Researcher: How can a small helical binder grip a surface where oily and aromatic side chains lie among lysines and arginines? That is the problem posed by this site on an autophagy-related protein.

The target sequence is: MKSSFKETHAFLKRKSESELIRAQYPDRIPIICERAENSDIAEIDKIKYMVPYDLTVGQFAYVIRKRIKLESQKALFIFIDEILPPAGGLMSAIYAEHRDQDGFLYVKYSGENTFGAA

The starting binder is: MTKEDADELIWTDIAVYVASLRRAGVSSEERKKKARKRIAEFKELVKEHGLDDLVKELEEMIDQ

Co-folded model of the target and the binder:
Amino acid sequence: MKSSFKETHAFLKRKSESELIRAQYPDRIPIICERAENSDIAEIDKIKYMVPYDLTVGQFAYVIRKRIKLESQKALFIFIDEILPPAGGLMSAIYAEHRDQDGFLYVKYSGENTFGAA
Amino acid sequence: MTKEDADELIWTDIAVYVASLRRAGVSSEERKKKARKRIAEFKELVKEHGLDDLVKELEEMIDQ
């Protein structure tokens, strides 16, 4: 399993990066999206995303499905703080409530609907 | 704007566009047609940042 963004980047570096994104792209939400541990779903090749304020959870899940080339019959679940948010929820609302102190929203994806159940 | 930022922003713009068309009930064939038109709108930005492979990646994504 590859080391996470938090494990490979110091807090001050992560905070500096998120602040730069917010300054350059003020209408975007900075997101780190990584595979949940013990999932057998494909690993993503890009973890950093800058998404518009009006994107829903369901739309973001679709973006991730396309990034990992997930077959249409296979399930994908998105977790924030180990909670499965509703598909119609706005990523911007989740960011306001759940963003990390470093300024990124941390998202996990899995092929299973229970966080860490693999 | 860095090359990596441009790559991500363009790729995500197209993916989000297709997601919104799908949610609106647009047929798969019409979604592909509309997405290809939108990809063409990025042609100059793609050339500016040397993202020649990105167009191929986008075509593969919309054909999934």
């Amino acid at each position: 399993m590859k080391s996470s963004f938090k494990e490979t980047h110091a807090f001050l570096k992560r905070k500096s990066e998120s602040e730069l994104i917010r300054a350059q792209y003020p209408d975007r939400i900075p997101i780190i999206c990584e595979r949940a541990e013990n999932s057998d779903i494909a690993e993503i090749d890009k973890i950093k995303y800058m998404v518009p304020y009006d994107l829903t959870v369901g739309q973001f899940a679709y973006v991730i499905r396309k990034r990992i080339k997930l077959e249409s019959q296979k399930a994908l679940f998105i977790f924030i703080d180990e909670i499965l948010p509703p598909a119609g929820g706005l990523m911007s609302a989740i960011y306001a409530e759940h963003r990390d102190q470093d300024g990124f929203l941390y998202v996990k994806y899995s092929g299973e609907n229970t966080f860490g159940a693999a | 704007m860095t090359k990596e930022d441009a790559d991500e922003l363009i790729w995500t713009d197209i993916a989000v566009y297709v997601a919104s068309l799908r949610r609106a009930g647009v047929s798969s064939e019409e979604r592909k047609k509309k997405a290809r038109k939108r990809i063409a709108e990025f042609k100059e930005l793609v050339k500016e940042h040397g993202l020649d492979d990105l167009v191929k990646e986008l075509e593969e994504m919309i054909d999934q």

Modeller: The starting design lays its first helix across the site, from target Y25 and M50 to target Y62 and V63, while its C-terminal end lies near target K66 and K69. All structures and outcomes here are computed, and none comes from a laboratory measurement.

Researcher: Each candidate alters the working design, the best binder so far. What does D5S+Q64K do, at its two ends?

Modeller: It is predicted to be severely damaging. Binder D5 hydrogen-bonded to target Y25, and binder Q64 rested against target K69, but the candidate has no reliable pose. A shortened side chain and a lysine among lysines are both plausible causes.

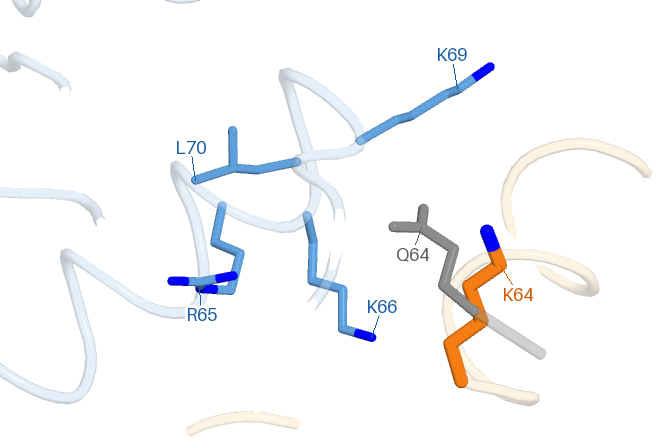
Q64K near target K66 and K69, with the old side chain gray, the new one orange and target residues blue. Here and below, any dashes link polar atoms that lie close in one sampled model; the discussion ignores those that don't recur across predictions.

Researcher: And D5E+T12A, both in the first helix?

Modeller: This is a much poorer predicted binder, again with no dependable placement. Glutamate lengthens the side chain facing target Y25, and alanine replaces a threonine that only grazed target Y49. The contacts cannot say which matters.

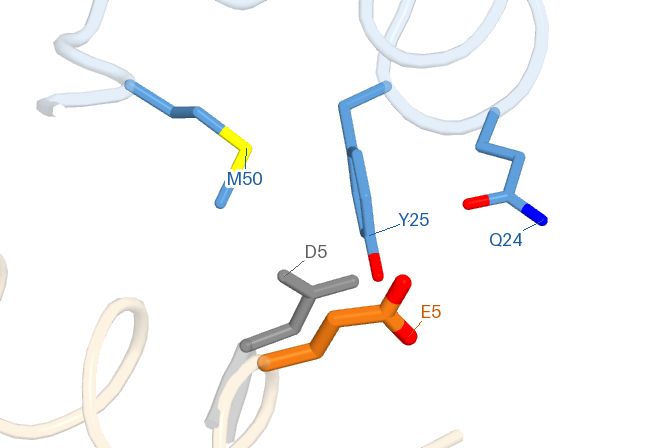
D5E, overlaid on the earlier design's pose, near target Q24, Y25 and M50.

Researcher: What about M61F+Q64D, in the third helix and tail?

Modeller: The pair is expected to reduce affinity. Binder F61 lies against target K66 as methionine did, but D64 gives up target K69 and scarcely reaches K66. Binder W11 also loses K66, so the cost may be looser packing around that lysine.

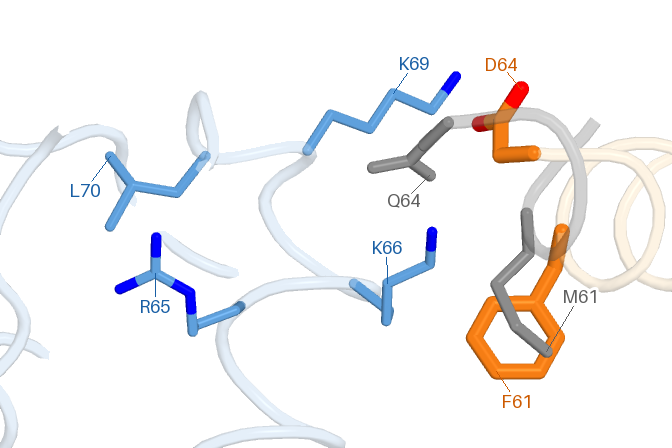
M61F+Q64D near target R65, K66, K69 and L70.

Researcher: How does R23E fare, farther along the first helix?

Modeller: It is predicted to strengthen binding and enters the working design. The arginine only brushed target T56 and Q59, whereas glutamate packs against Q59 and hydrogen-bonds to it. Reversing the charge may also suit this basic site.

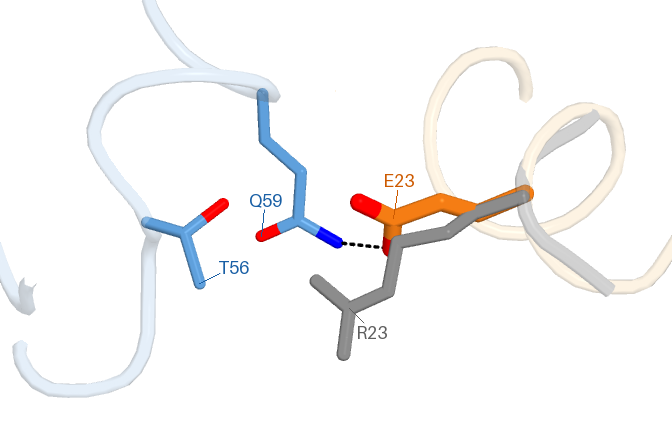
R23E beside target T56 and Q59.

Researcher: Suppose two first-helix alanines grow, with A15M+A19L?

Modeller: That is predicted to weaken binding. Binder A15 sat against target V63, but methionine merely skims target Y62, while L19 keeps alanine's partners, target Q59 and Y62. Salt bridges form elsewhere, yet binder D5 loses target Y25. The added bulk may unseat the helix.

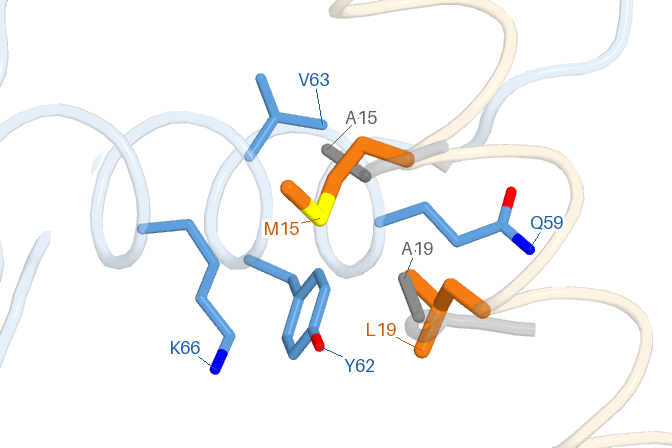
A15M+A19L beside target Q59, Y62, V63 and K66.

Researcher: What happens with L9S+E23I?

Modeller: A large drop in affinity is expected. Binder L9 nestled against target Y25, R28 and M50, and small, polar serine leaves that patch largely uncovered. Isoleucine cannot make E23's hydrogen bond to target Q59, although binder S20 now supplies one.

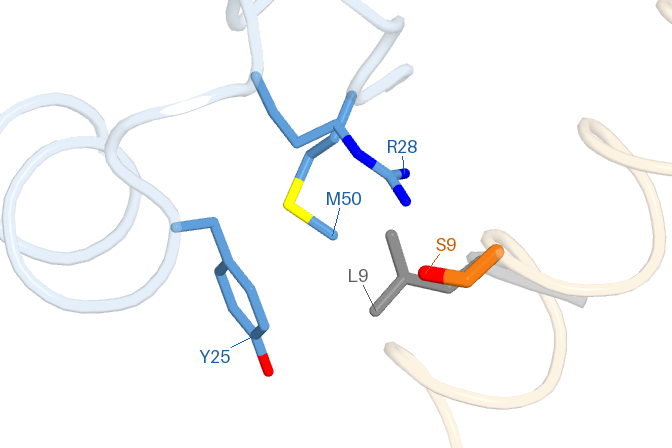
L9S beside target Y25, R28 and M50.

Researcher: And E8S+R22M, which removes two charges?

Modeller: It makes a poorer predicted binder. Binder position 8 trades packing on target M50 for a hydrogen bond to the backbone of target K48, while M22 lies on target Y62 as arginine did. New salt bridges to target R67 apparently cannot offset the losses, which include binder D5's hold on target Y25.

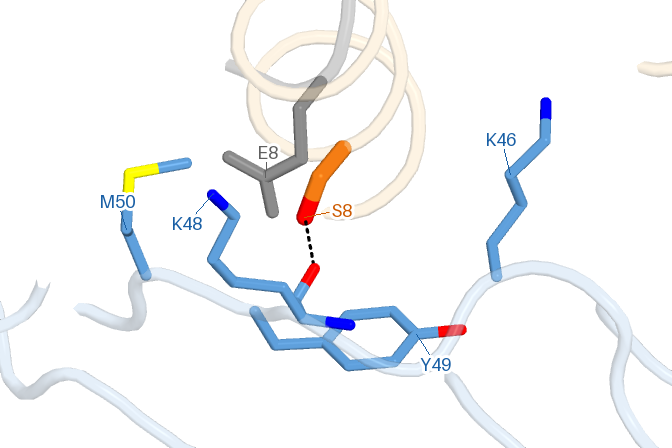
E8S beside target K46, K48, Y49 and M50.

Researcher: What does M1I+E23P do?

Modeller: It is predicted to weaken binding sharply. Binder residue 1 only grazes the target either way. Proline loses the hydrogen bond to target Q59 and, lacking a backbone NH, may distort the helix. Binder D5 also comes away from target Y25.

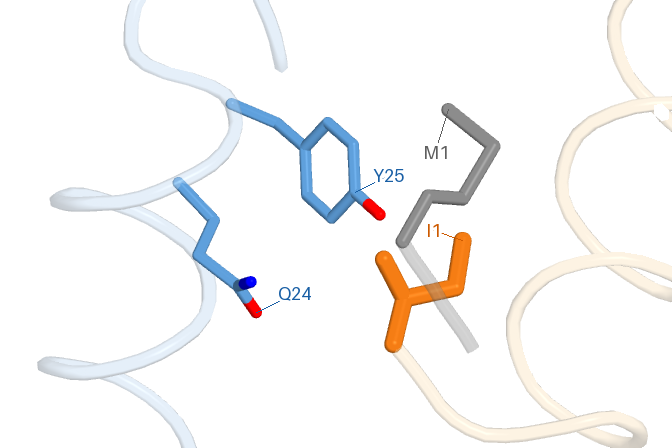
M1I near target Q24 and Y25.

Researcher: How about two aromatic rings, E8F+A15F?

Modeller: They are expected to reduce affinity greatly. Binder F8 leaves target M50 for a patch including Y49, V51 and V63, and binder F15 moves from target V63 to Q59 and Y62. The pose shifts, pulling binder D5 off target Y25 and L9 off target M50. Fresh hydrophobic contacts seemingly cannot repay that displacement.

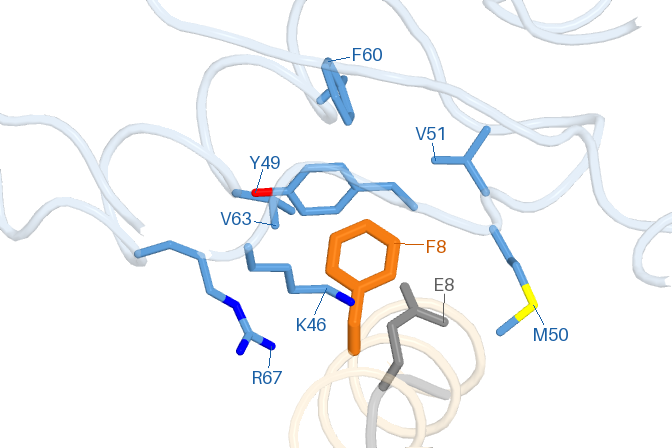
E8F amid target Y49, M50, V51, F60 and V63.

Researcher: What is the verdict on L9I+W11F?

Modeller: The pair is predicted to be advantageous, and both substitutions join the working design. Binder I9 keeps only target M50 of leucine's partners. F11 retains tryptophan's packing on target K66 and R67 and adds V63, while binder D7 gains a salt bridge to R67. The smaller ring may seat better, though its share is not isolated. Binder A19 and E23 both lose target Q59.

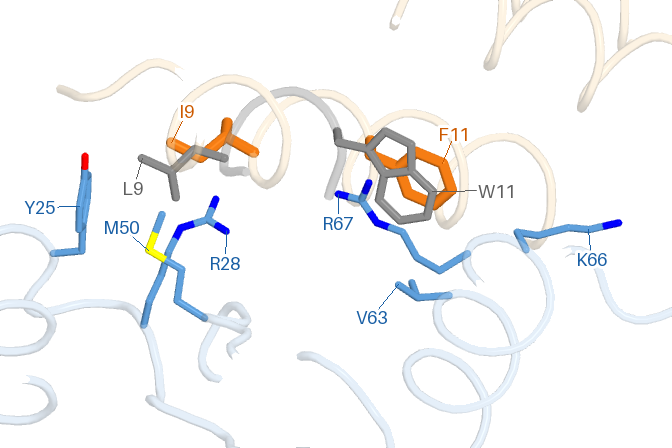
L9I+W11F with target Y25, R28, M50, V63, K66 and R67.

Researcher: And D5E+K34L, reaching into the second helix?

Modeller: It is predicted to be tolerated, with no real change, so the working design stands. Binder E5 reproduces aspartate's hydrogen bond to target Y25 and its packing on Y25 and M50. Neither residue at binder position 34 engages the target. The earlier D5E result may therefore reflect T12A or the different background.

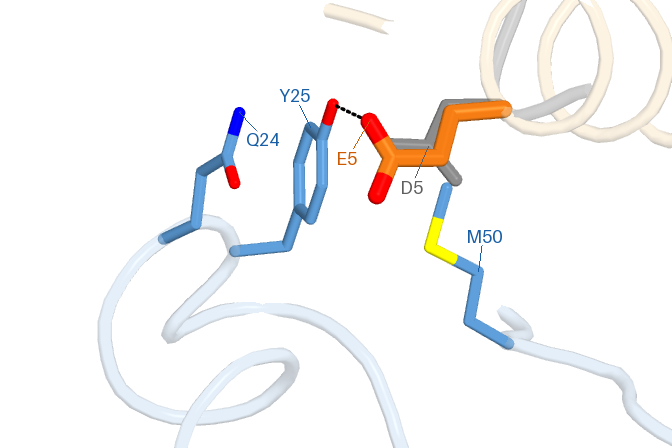
D5E beside target Q24, Y25 and M50.

Researcher: What follows from D7G+F11L?

Modeller: Predicted binding weakens drastically, and no trustworthy pose emerges. Glycine removes the carboxylate that paired with target R67 and tends to loosen helices. Leucine removes the flat ring that lay against target V63, K66 and R67. Either could be responsible.

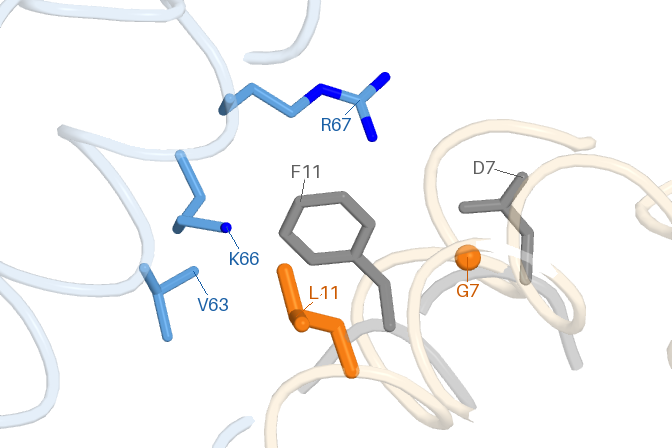
D7G+F11L near target V63, K66 and R67.

Researcher: What if hydroxyls come in, with I9T+F11Y?

Modeller: The candidate is a far poorer predicted binder. Binder T9 hydrogen-bonds to target R28 instead of packing on target M50, and Y11 keeps target R67 but loses V63 and K66. Polar groups probably suit these greasy contacts badly.

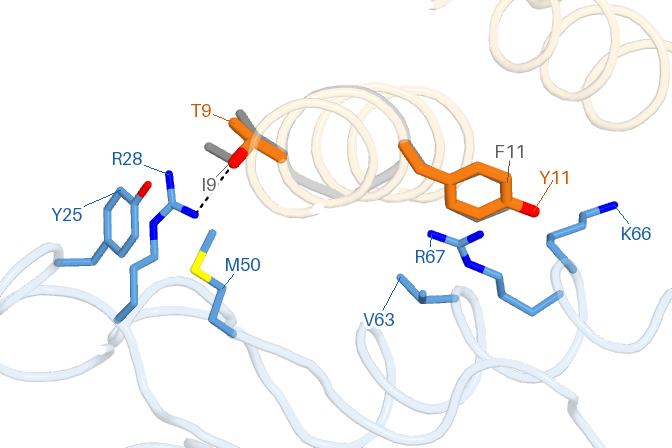
I9T+F11Y with target Y25, R28, M50, V63, K66 and R67.

Researcher: How does E4Q+E8F compare?

Modeller: It is predicted to be highly damaging. Binder Q4 gains contact with target K46, but binder E8 had a salt bridge to that lysine and a hydrogen bond to the target M50 backbone. Phenylalanine can make neither and settles against target Y49, V51, F60 and V63. As with the previous F8, the pose shifts and the hold on target Y25 goes.

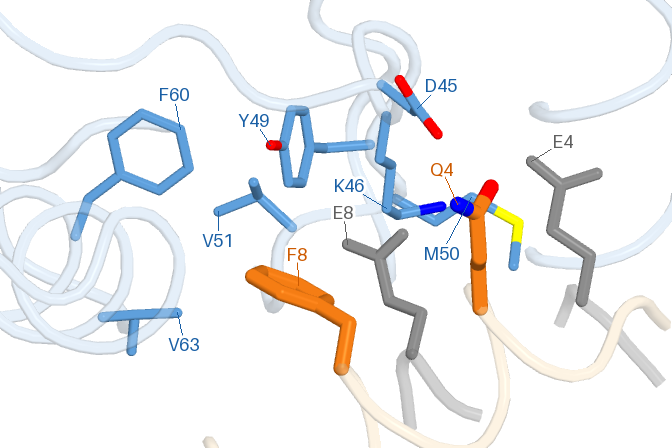
E4Q+E8F among target K46, Y49, M50, V51, F60 and V63.

Researcher: And A19L+Q64E, in the first helix and tail?

Modeller: They are expected to enhance affinity, and the working design takes both. Binder L19 adds target Q59 to alanine's contact with target Y62, and binder V16 also meets Q59. Where glutamine hardly touched target K66, E64 forms a salt bridge, perhaps with reach that aspartate lacked. Credit cannot be divided, but leucine's earlier setback may have come from A15M or the background.

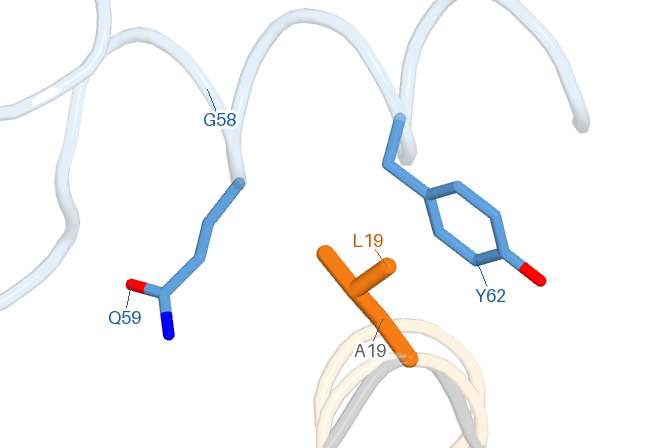
A19L beside target G58, Q59 and Y62.

Researcher: What about E4D+V18R?

Modeller: Affinity is expected to fall. Binder residue 4 stays marginal to target K46. Binder R18 hydrogen-bonds to target Y62, which valine only brushed, but brings positive charge close to target K66. Repulsion may outweigh the new bond.

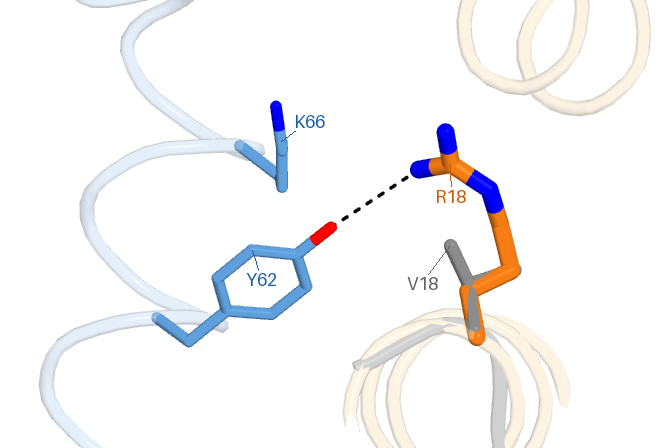
V18R beside target Y62 and K66.

Researcher: Does D7Q+F11W, restoring the tryptophan, change much?

Modeller: It is predicted to weaken binding greatly. Neutral Q7 loses the salt bridge to target R67, and binder W11 keeps target K66 and R67 but misses V63. This undoes two gains that arrived together, suggesting that at least one matters.

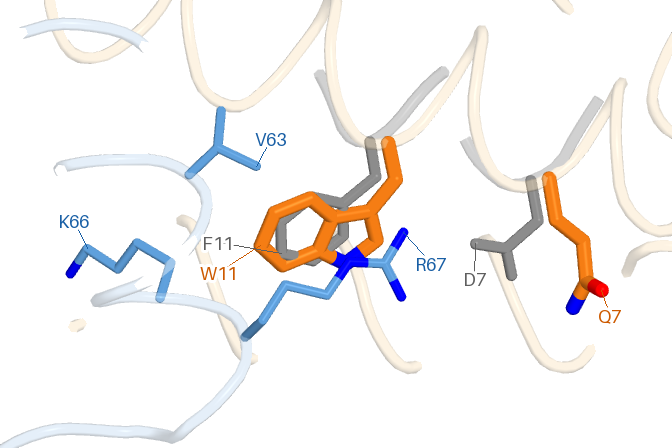
D7Q+F11W beside target V63, K66 and R67.

Researcher: And exchanging two acids for hydrophobic residues, D7I+E8M?

Modeller: That gives a poorer predicted binder. Binder I7 scarcely meets target R67. M8 keeps packing on target Y49 but forfeits the K46 salt bridge and the M50 backbone hydrogen bond. Hydrophobic bulk seems an inadequate replacement for these carboxylates.

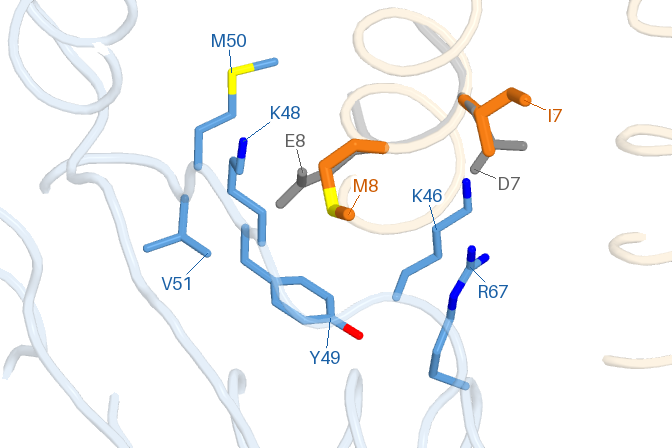
D7I+E8M near target K46, Y49, M50 and R67.

Researcher: What do the smaller side chains of I9V+F11A do?

Modeller: They are expected to reduce affinity steeply. Binder V9 only grazes target R28 and M50, and A11 loses target V63 and K66, barely reaching R67. Both are probably too short to cover their patches.

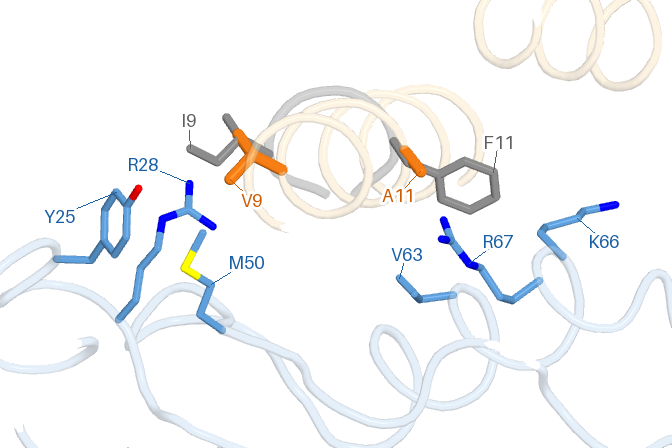
I9V+F11A with target Y25, R28, M50, V63, K66 and R67.

Researcher: Which design comes out best overall?

Modeller: The one carrying L9I+W11F+A19L+R23E+Q64E. It is a far better predicted binder than the start, with a confidently modelled interface.

Its sequence is: MTKEDADEIIFTDIAVYVLSLREAGVSSEERKKKARKRIAEFKELVKEHGLDDLVKELEEMIDE

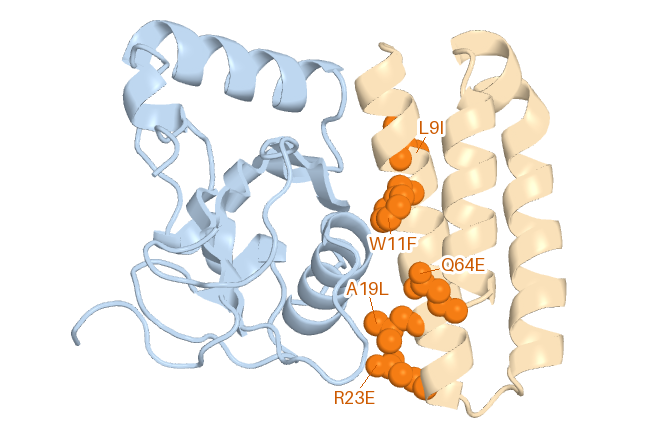
The final complex, with the target pale blue, the binder pale orange and substituted side chains as orange spheres.

Researcher: So what does this target want from a binder?

Modeller: The predictions favor a helix with closely fitted hydrophobic side chains, flanked by acids. On the binder, that means phenylalanine at 11 against target V63, K66 and R67, isoleucine at 9 on target M50, and small alanine at 15 with leucine at 19 on target Y62. Binder V16 and M61 add packing on target Q59 and K66, respectively.

Among the binder's acids, D5 or E5 hydrogen-bonds to target Y25, D7 pairs with target R67, E8 with target K46 and the M50 backbone, and E64 with target K66. Glutamate is also favored over arginine at 23, although its Q59 contact does not persist.

The predictions discourage positive charge near target K66, bulk at binder positions 8 and 15, smaller or more polar residues at 9 and 11, and glycine or proline in the first helix. Most substitutions came in pairs, so these preferences for individual positions remain inferences.